Student: What is the target, and where does the binder sit?

Tutor: It is a DUF6686 family protein from Fulvivirga, possibly a single domain. The site consists mainly of a largely hydrophobic C-terminal helix, the loop after it and an N-terminal strand. Every structure and binding outcome here is computed rather than measured.

Student: The target sequence is: MNCNIETLIVTKNGAITQCRDCQRIGFTFKNLLIGFDPDQFVGFGRFLSRINFEKHCIRHSAKPPYLIINTCHHDIQFALFREEFEEFRDMAQQAKLMLEVLGILGPC

The starting nanobody is: QVQLQESGGGLVQAGDSLRLSCAASGRTESIYIQGWFRQAPGKEREFVAGIRVKTGITHYADFVKGRFTISRDNVKNTVYLQMNSLKPEDTAVYYCAAIVRTKKKSFKIQTLYWGQGTQVTVSS

Numbering runs sequentially along each chain, without an antibody scheme. Each design mutates the parent sequence, meaning the best so far. What does G50E in CDR2 do?

Tutor: It is expected to hurt. Binder Gly50 grazes target Leu105, and with glutamate no reliable pose emerges. A charged side chain probably fits poorly against this hydrophobic patch.

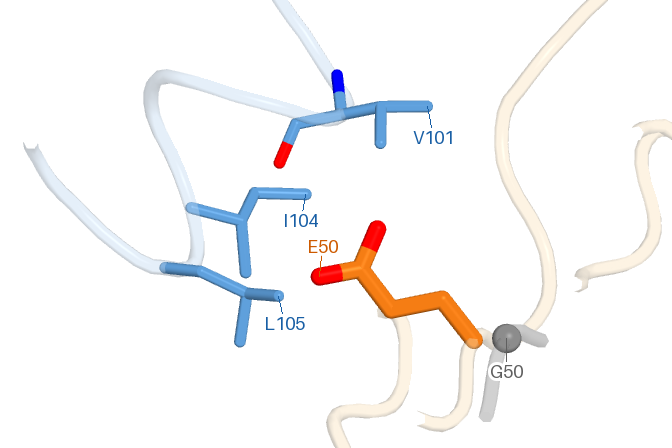
G50E near target Val101, Ile104 and Leu105, with the old side chain gray, the new one orange and target residues blue. These views use one predicted model apiece and draw its polar contacts as dashes; the discussion ignores those that don't recur across predictions.

Student: And Q110Y in CDR3?

Tutor: It outperforms in silico and joins the parent sequence. Gln110 hydrogen-bonds to target Glu6 and touches Met98 and Leu102; tyrosine rests against all three. Binder Arg101 loses its salt bridge to Glu6, but Tyr110 and Lys108 gain backbone hydrogen bonds with target Thr7. The ring may help seat CDR3 between helix and strand.

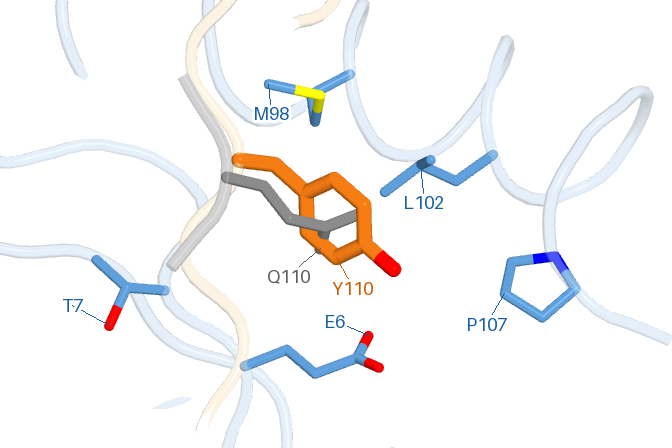
Q110Y beside target Glu6, Thr7, Met98 and Leu102.

Student: What about I57R in CDR2, with K108R and L112F in CDR3?

Tutor: The modelled interface improves, and all three are kept. Where Ile57 only brushes target Leu105, arginine hydrogen-bonds to the backbone there and at Gly106. Arg108 adds a salt bridge to target Glu6 and a backbone bond to Ile5, despite approaching the target's positive Arg20. Phe112 covers target Leu97 as well as the Met98 that leucine reaches. No single mutation can take the credit.

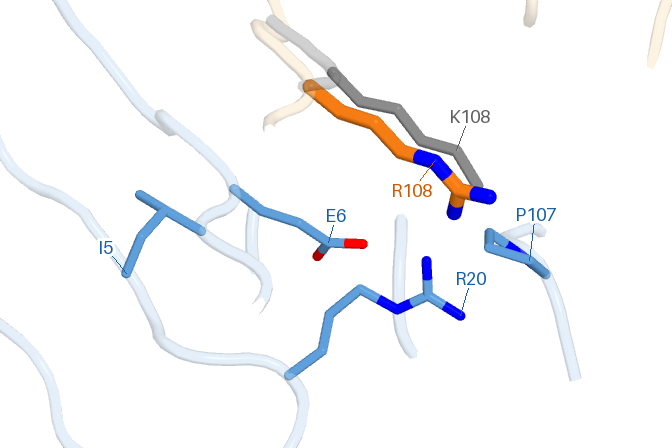
K108R among target Ile5, Glu6 and Arg20.

Student: How do R52L in CDR2, Y110F and F112V fare together?

Tutor: They are predicted to diminish binding greatly, leaving no dependable pose. Leucine cannot reproduce Arg52's hydrogen bonds to the backbone of target Leu105 and Gly106, position 110 loses its hydroxyl, and valine offers the helix less surface. Any of these could contribute.

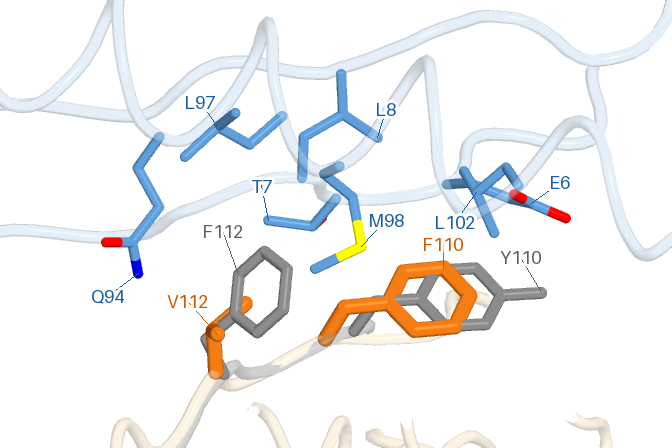
Y110F and F112V with target Glu6, Leu97, Met98 and Leu102.

Student: What happens with F107I in CDR3?

Tutor: It is expected to help and is carried forward. Phenylalanine lies against target Ile5, whereas isoleucine only skims Ile5 and Thr7. Binder Arg52 also gains contact with target Leu105, but these small changes don't clearly explain the gain.

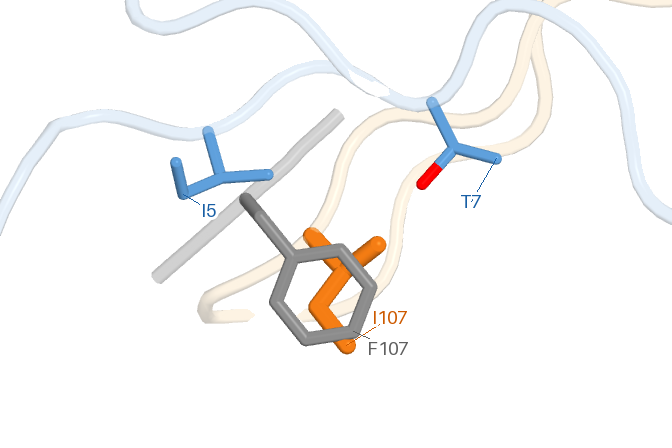
F107I next to target Ile5 and Thr7.

Student: And G50Q?

Tutor: This design underperforms in silico. Glutamine reaches target Val101, Ile104 and Leu105 only lightly, while binder Arg52 loses its hydrogen bonds to the target backbone. Even an uncharged side chain here seems to disturb its neighbours.

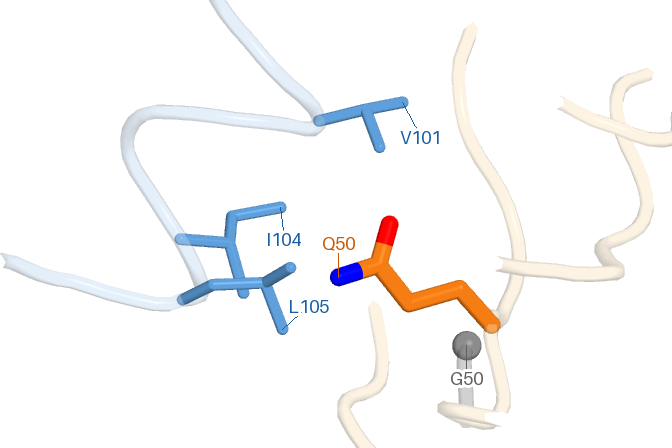
G50Q facing target Val101, Ile104 and Leu105.

Student: What of Y32H in CDR1, with I109Y and T111S in CDR3?

Tutor: The modelled interface deteriorates. Tyr109 keeps isoleucine's contact with target Thr7 and adds Val10, and Ser111, like threonine, grazes target Met98. But His32 gives up tyrosine's light contacts with target Leu105 through Pro107, and binder Ile33 and Arg52 also let go of Leu105, which may outweigh the additions.

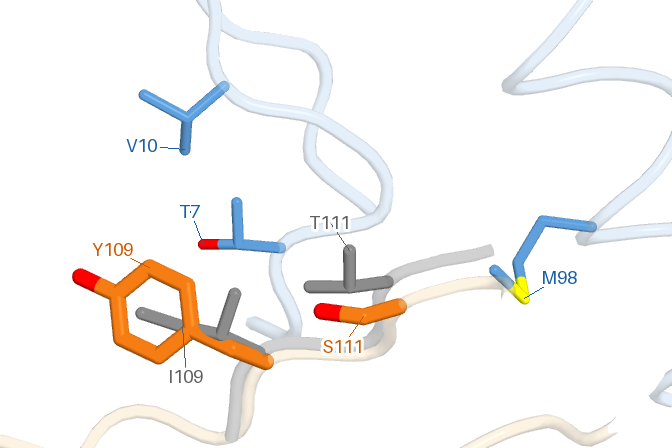
I109Y and T111S by target Thr7, Val10 and Met98.

Student: Suppose Y32H comes with R52Y instead?

Tutor: That is expected to hurt badly. His32 has no lasting contact, and Tyr52 bonds to the target backbone at Leu102 instead of Leu105 and Gly106. The nanobody shifts, losing the salt bridge from its framework Glu44 to target Lys96.

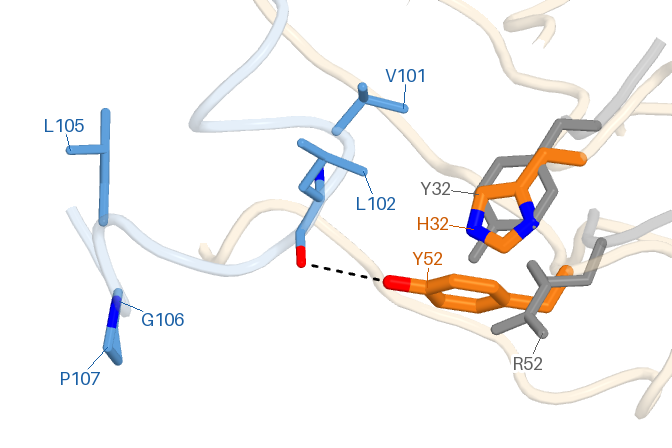
R52Y and Y32H around target Leu102, Leu105, Gly106 and Pro107.

Student: How about Y32T with S106M and R108V in CDR3?

Tutor: Predicted binding diminishes. Thr32 and Met106 lose their predecessors' faint contacts. Val108 keeps the backbone bond to target Thr7 but cannot form a salt bridge with Glu6, and binder Arg52 releases target Leu105. These losses can't be weighed separately.

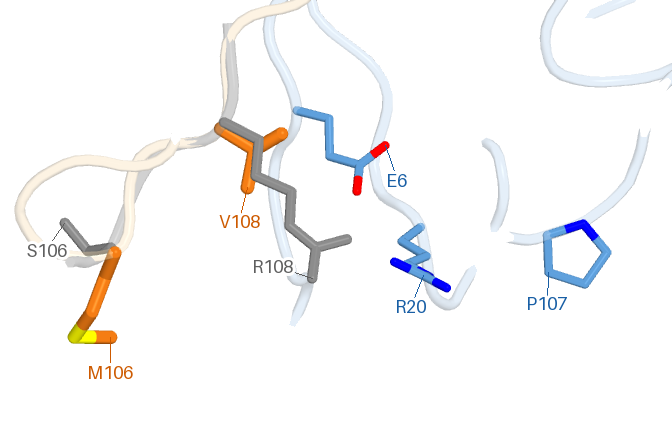
R108V and S106M with target Glu6, Arg20 and Pro107.

Student: What does I107L do?

Tutor: It underperforms by a wide margin in silico. Isoleucine's light touch on target Ile5 and Thr7 disappears, and binder Arg57 loses its bonds to the backbone of target Leu105 and Gly106. Different branching may reshape CDR3, though the local contacts hardly explain so large an effect.

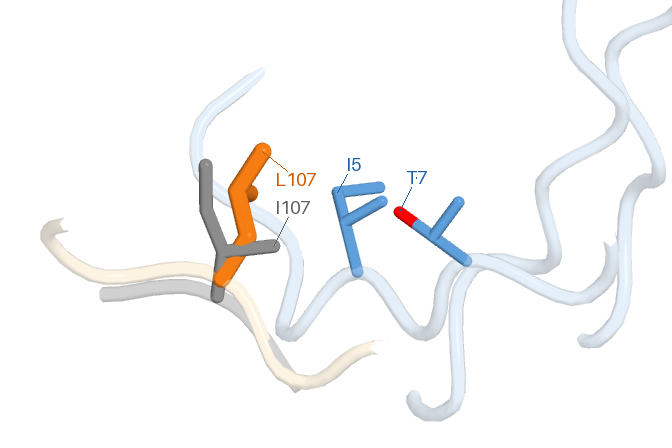
I107L beside target Ile5 and Thr7.

Student: And R108Y alone?

Tutor: It is predicted to diminish binding sharply. Arginine pairs with target Glu6 while its backbone bonds to Thr7; tyrosine yields no trustworthy pose. A neutral, rigid ring probably suits this acidic spot less than a flexible positive side chain.

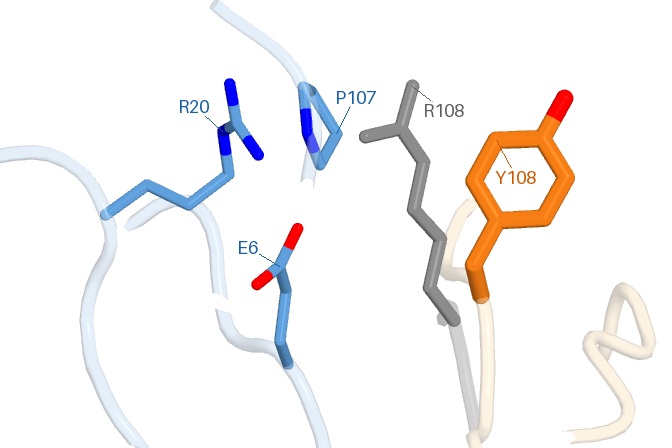
R108Y laid onto the parent's pose, near target Glu6, Arg20 and Pro107.

Student: What about I99V in CDR3?

Tutor: Predicted binding is essentially unchanged, so the parent sequence keeps isoleucine. The shorter valine holds target Met98 but loses Val101. Binder Phe112 picks up that residue, perhaps compensating.

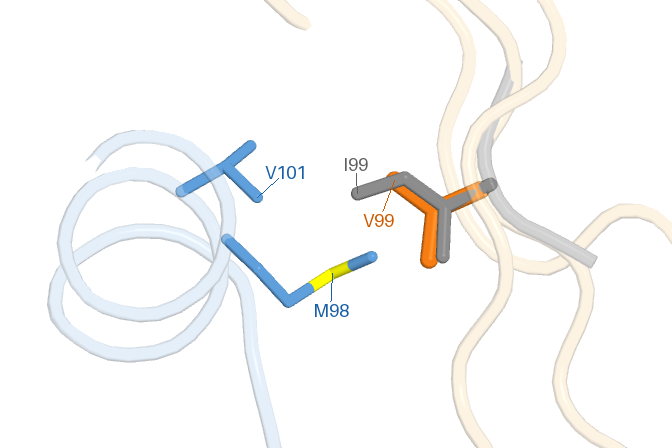
I99V with target Met98 and Val101.

Student: How does I33V in CDR1 do with Y110L and F112Y?

Tutor: The combination is expected to hurt severely, and no convincing pose is found. It shortens Ile33, which meets target Val101 and Leu105, removes the ring at 110, and brings a hydroxyl toward target Leu97 and Met98. Each could plausibly spoil the hydrophobic fit.

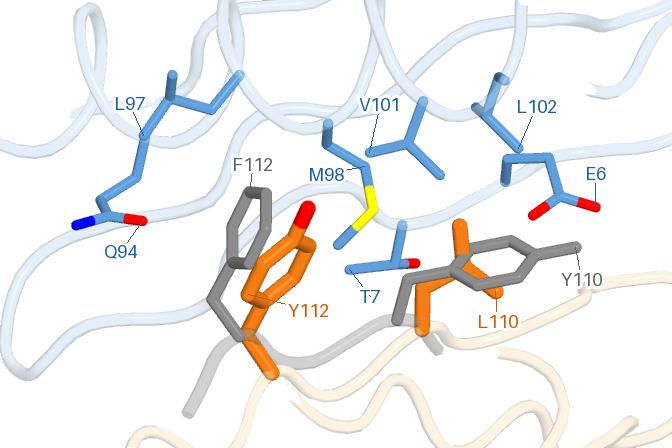
Y110L and F112Y among target Glu6, Leu97, Met98 and Leu102.

Student: And R52G and T58H in CDR2, plus I109L?

Tutor: The design performs about the same in silico and isn't adopted. His58 still skims target Leu105, and Leu109 still meets target Thr7. Glycine loses all of Arg52's contacts, suggesting that this arginine is dispensable, unless the other mutations compensate.

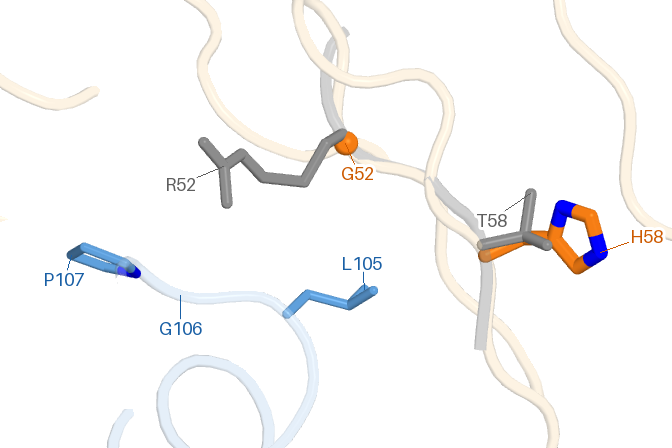
R52G and T58H near target Leu105, Gly106 and Pro107.

Student: What comes of Y32F?

Tutor: The modelled interface deteriorates. Without the hydroxyl, the ring trades light contacts around the helix end for firmer ones with target Pro107 and Cys108. Meanwhile binder Arg57 loses its hold on target Ile104, Leu105 and Gly106. Gripping the tail may be a poor exchange for that.

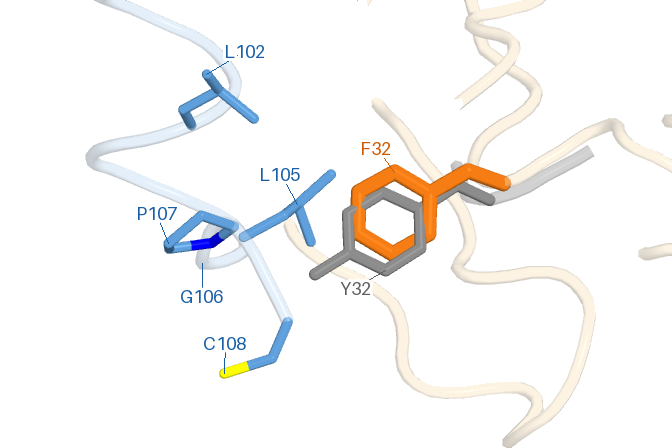
Y32F alongside target Leu105, Pro107 and Cys108.

Student: What about I33W, G50L and S106Y?

Tutor: They underperform heavily in silico. Tyr106 gains a backbone bond with target Ile5, and Leu50 reaches target Val101. However, binder Trp33 and Phe47 lose Val101, and Arg52 loses target Leu105. The added bulk may crowd the helix face.

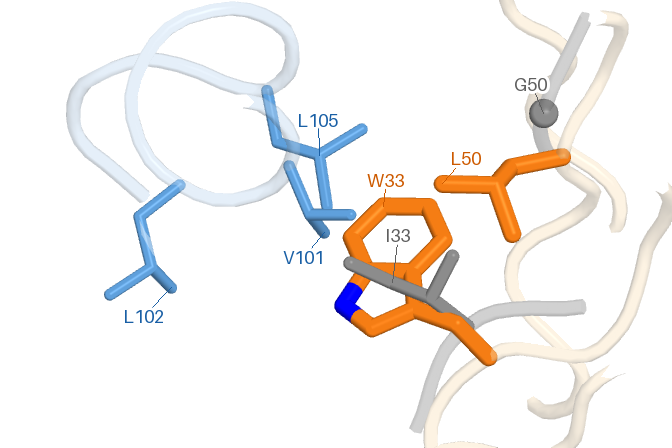
I33W and G50L facing target Val101, Leu102 and Leu105.

Student: And R52N together with I99V?

Tutor: This pair is predicted to boost binding, and both enter the parent sequence. Asparagine keeps the hydrogen bond to the backbone of target Leu105, dropping that to Gly106, and Val99 again holds only target Met98. Binder Tyr32 and Phe47 gain contact with target Leu102 and Leu105, respectively. Since I99V alone is neutral, the gain probably comes from the compact asparagine or from the pairing.

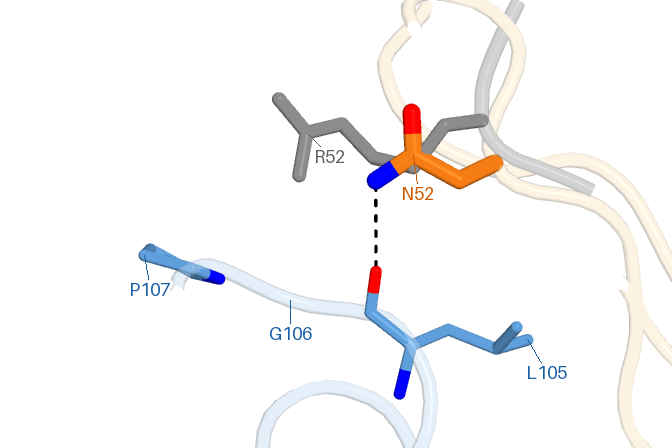
R52N by target Leu105, Gly106 and Pro107.

Student: How do G50I, I109P and Y110L fare?

Tutor: The modelled interface deteriorates markedly. Pro109 and Leu110 preserve the contacts at their positions, but Ile50 now presses on target Ile104, and binder Tyr32 loses target Leu102, Gly106 and Pro107. Bulk at 50 is a suspect, though it isn't isolated here.

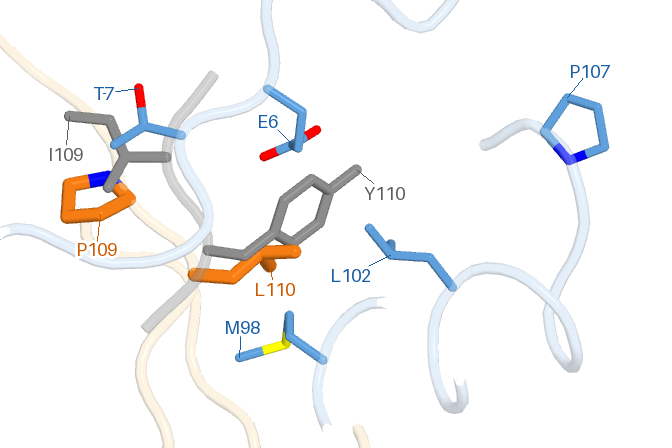
Y110L and I109P with target Glu6, Thr7, Met98 and Leu102.

Student: And G50L with R108N?

Tutor: They are expected to hurt a great deal. Leu50 contacts target Val101 and Ile104, while Asn108 replaces the salt bridge to target Glu6 with a hydrogen bond. Binder Tyr32 again loses target Leu102, Gly106 and Pro107. Both crowding and the missing charge may matter.

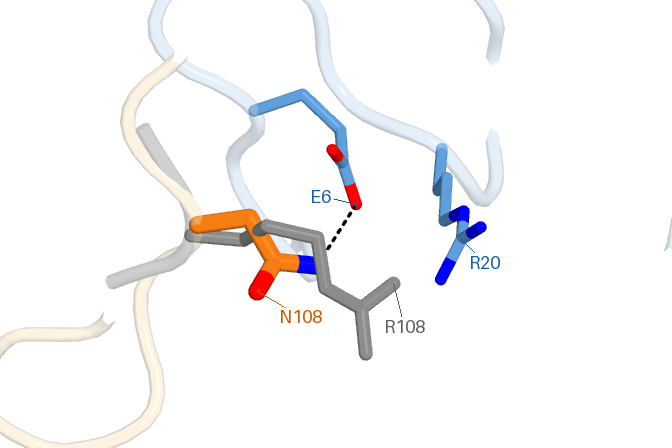
R108N near target Glu6 and Arg20.

Student: Which design comes out best overall?

Tutor: The one carrying R52N, I57R, I99V, F107I, K108R, Q110Y and L112F. It far outperforms the start in silico, and its interface is confidently predicted.

Its sequence is: QVQLQESGGGLVQAGDSLRLSCAASGRTESIYIQGWFRQAPGKEREFVAGINVKTGRTHYADFVKGRFTISRDNVKNTVYLQMNSLKPEDTAVYYCAAVVRTKKKSIRIYTFYWGQGTQVTVSS

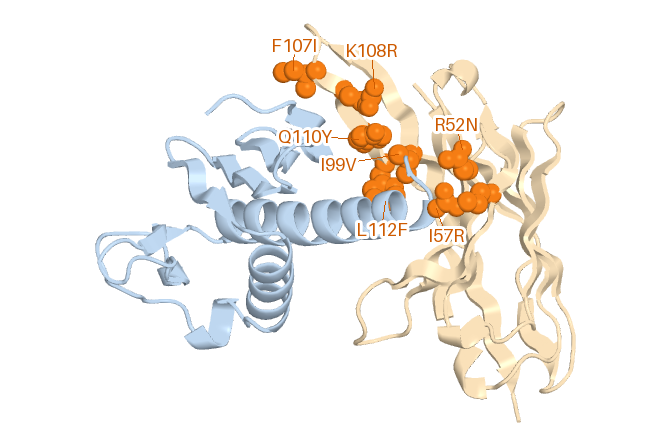
The whole final complex, with the target pale blue, the binder pale orange and side chains that differ from the start as orange spheres.

Student: So what does this target want from a binder?

Tutor: The predictions favor hydrophobic cover for the target helix from Leu97 to Leu105, supplied by binder Tyr32, Ile33, Val99, Tyr110 and Phe112, with framework Phe37, Phe47 and Trp114. Along the strand, they favor CDR3 backbone pairing with target Thr7, an arginine at binder position 108 for target Glu6, and isoleucine at binder position 107. At the helix end, the binder's polar Asn52 and Arg57 bond to the target backbone, while its Glu44 pairs with target Lys96 farther back.

They disfavor replacing binder Gly50, Tyr32 or Tyr110, or removing the charge at 108. Every design that does so underperforms in silico, although many carry other mutations too. Even conservative swaps such as I107L and Y32F are expected to hurt, so judge a new side chain by what its neighbours lose as well as by what it gains.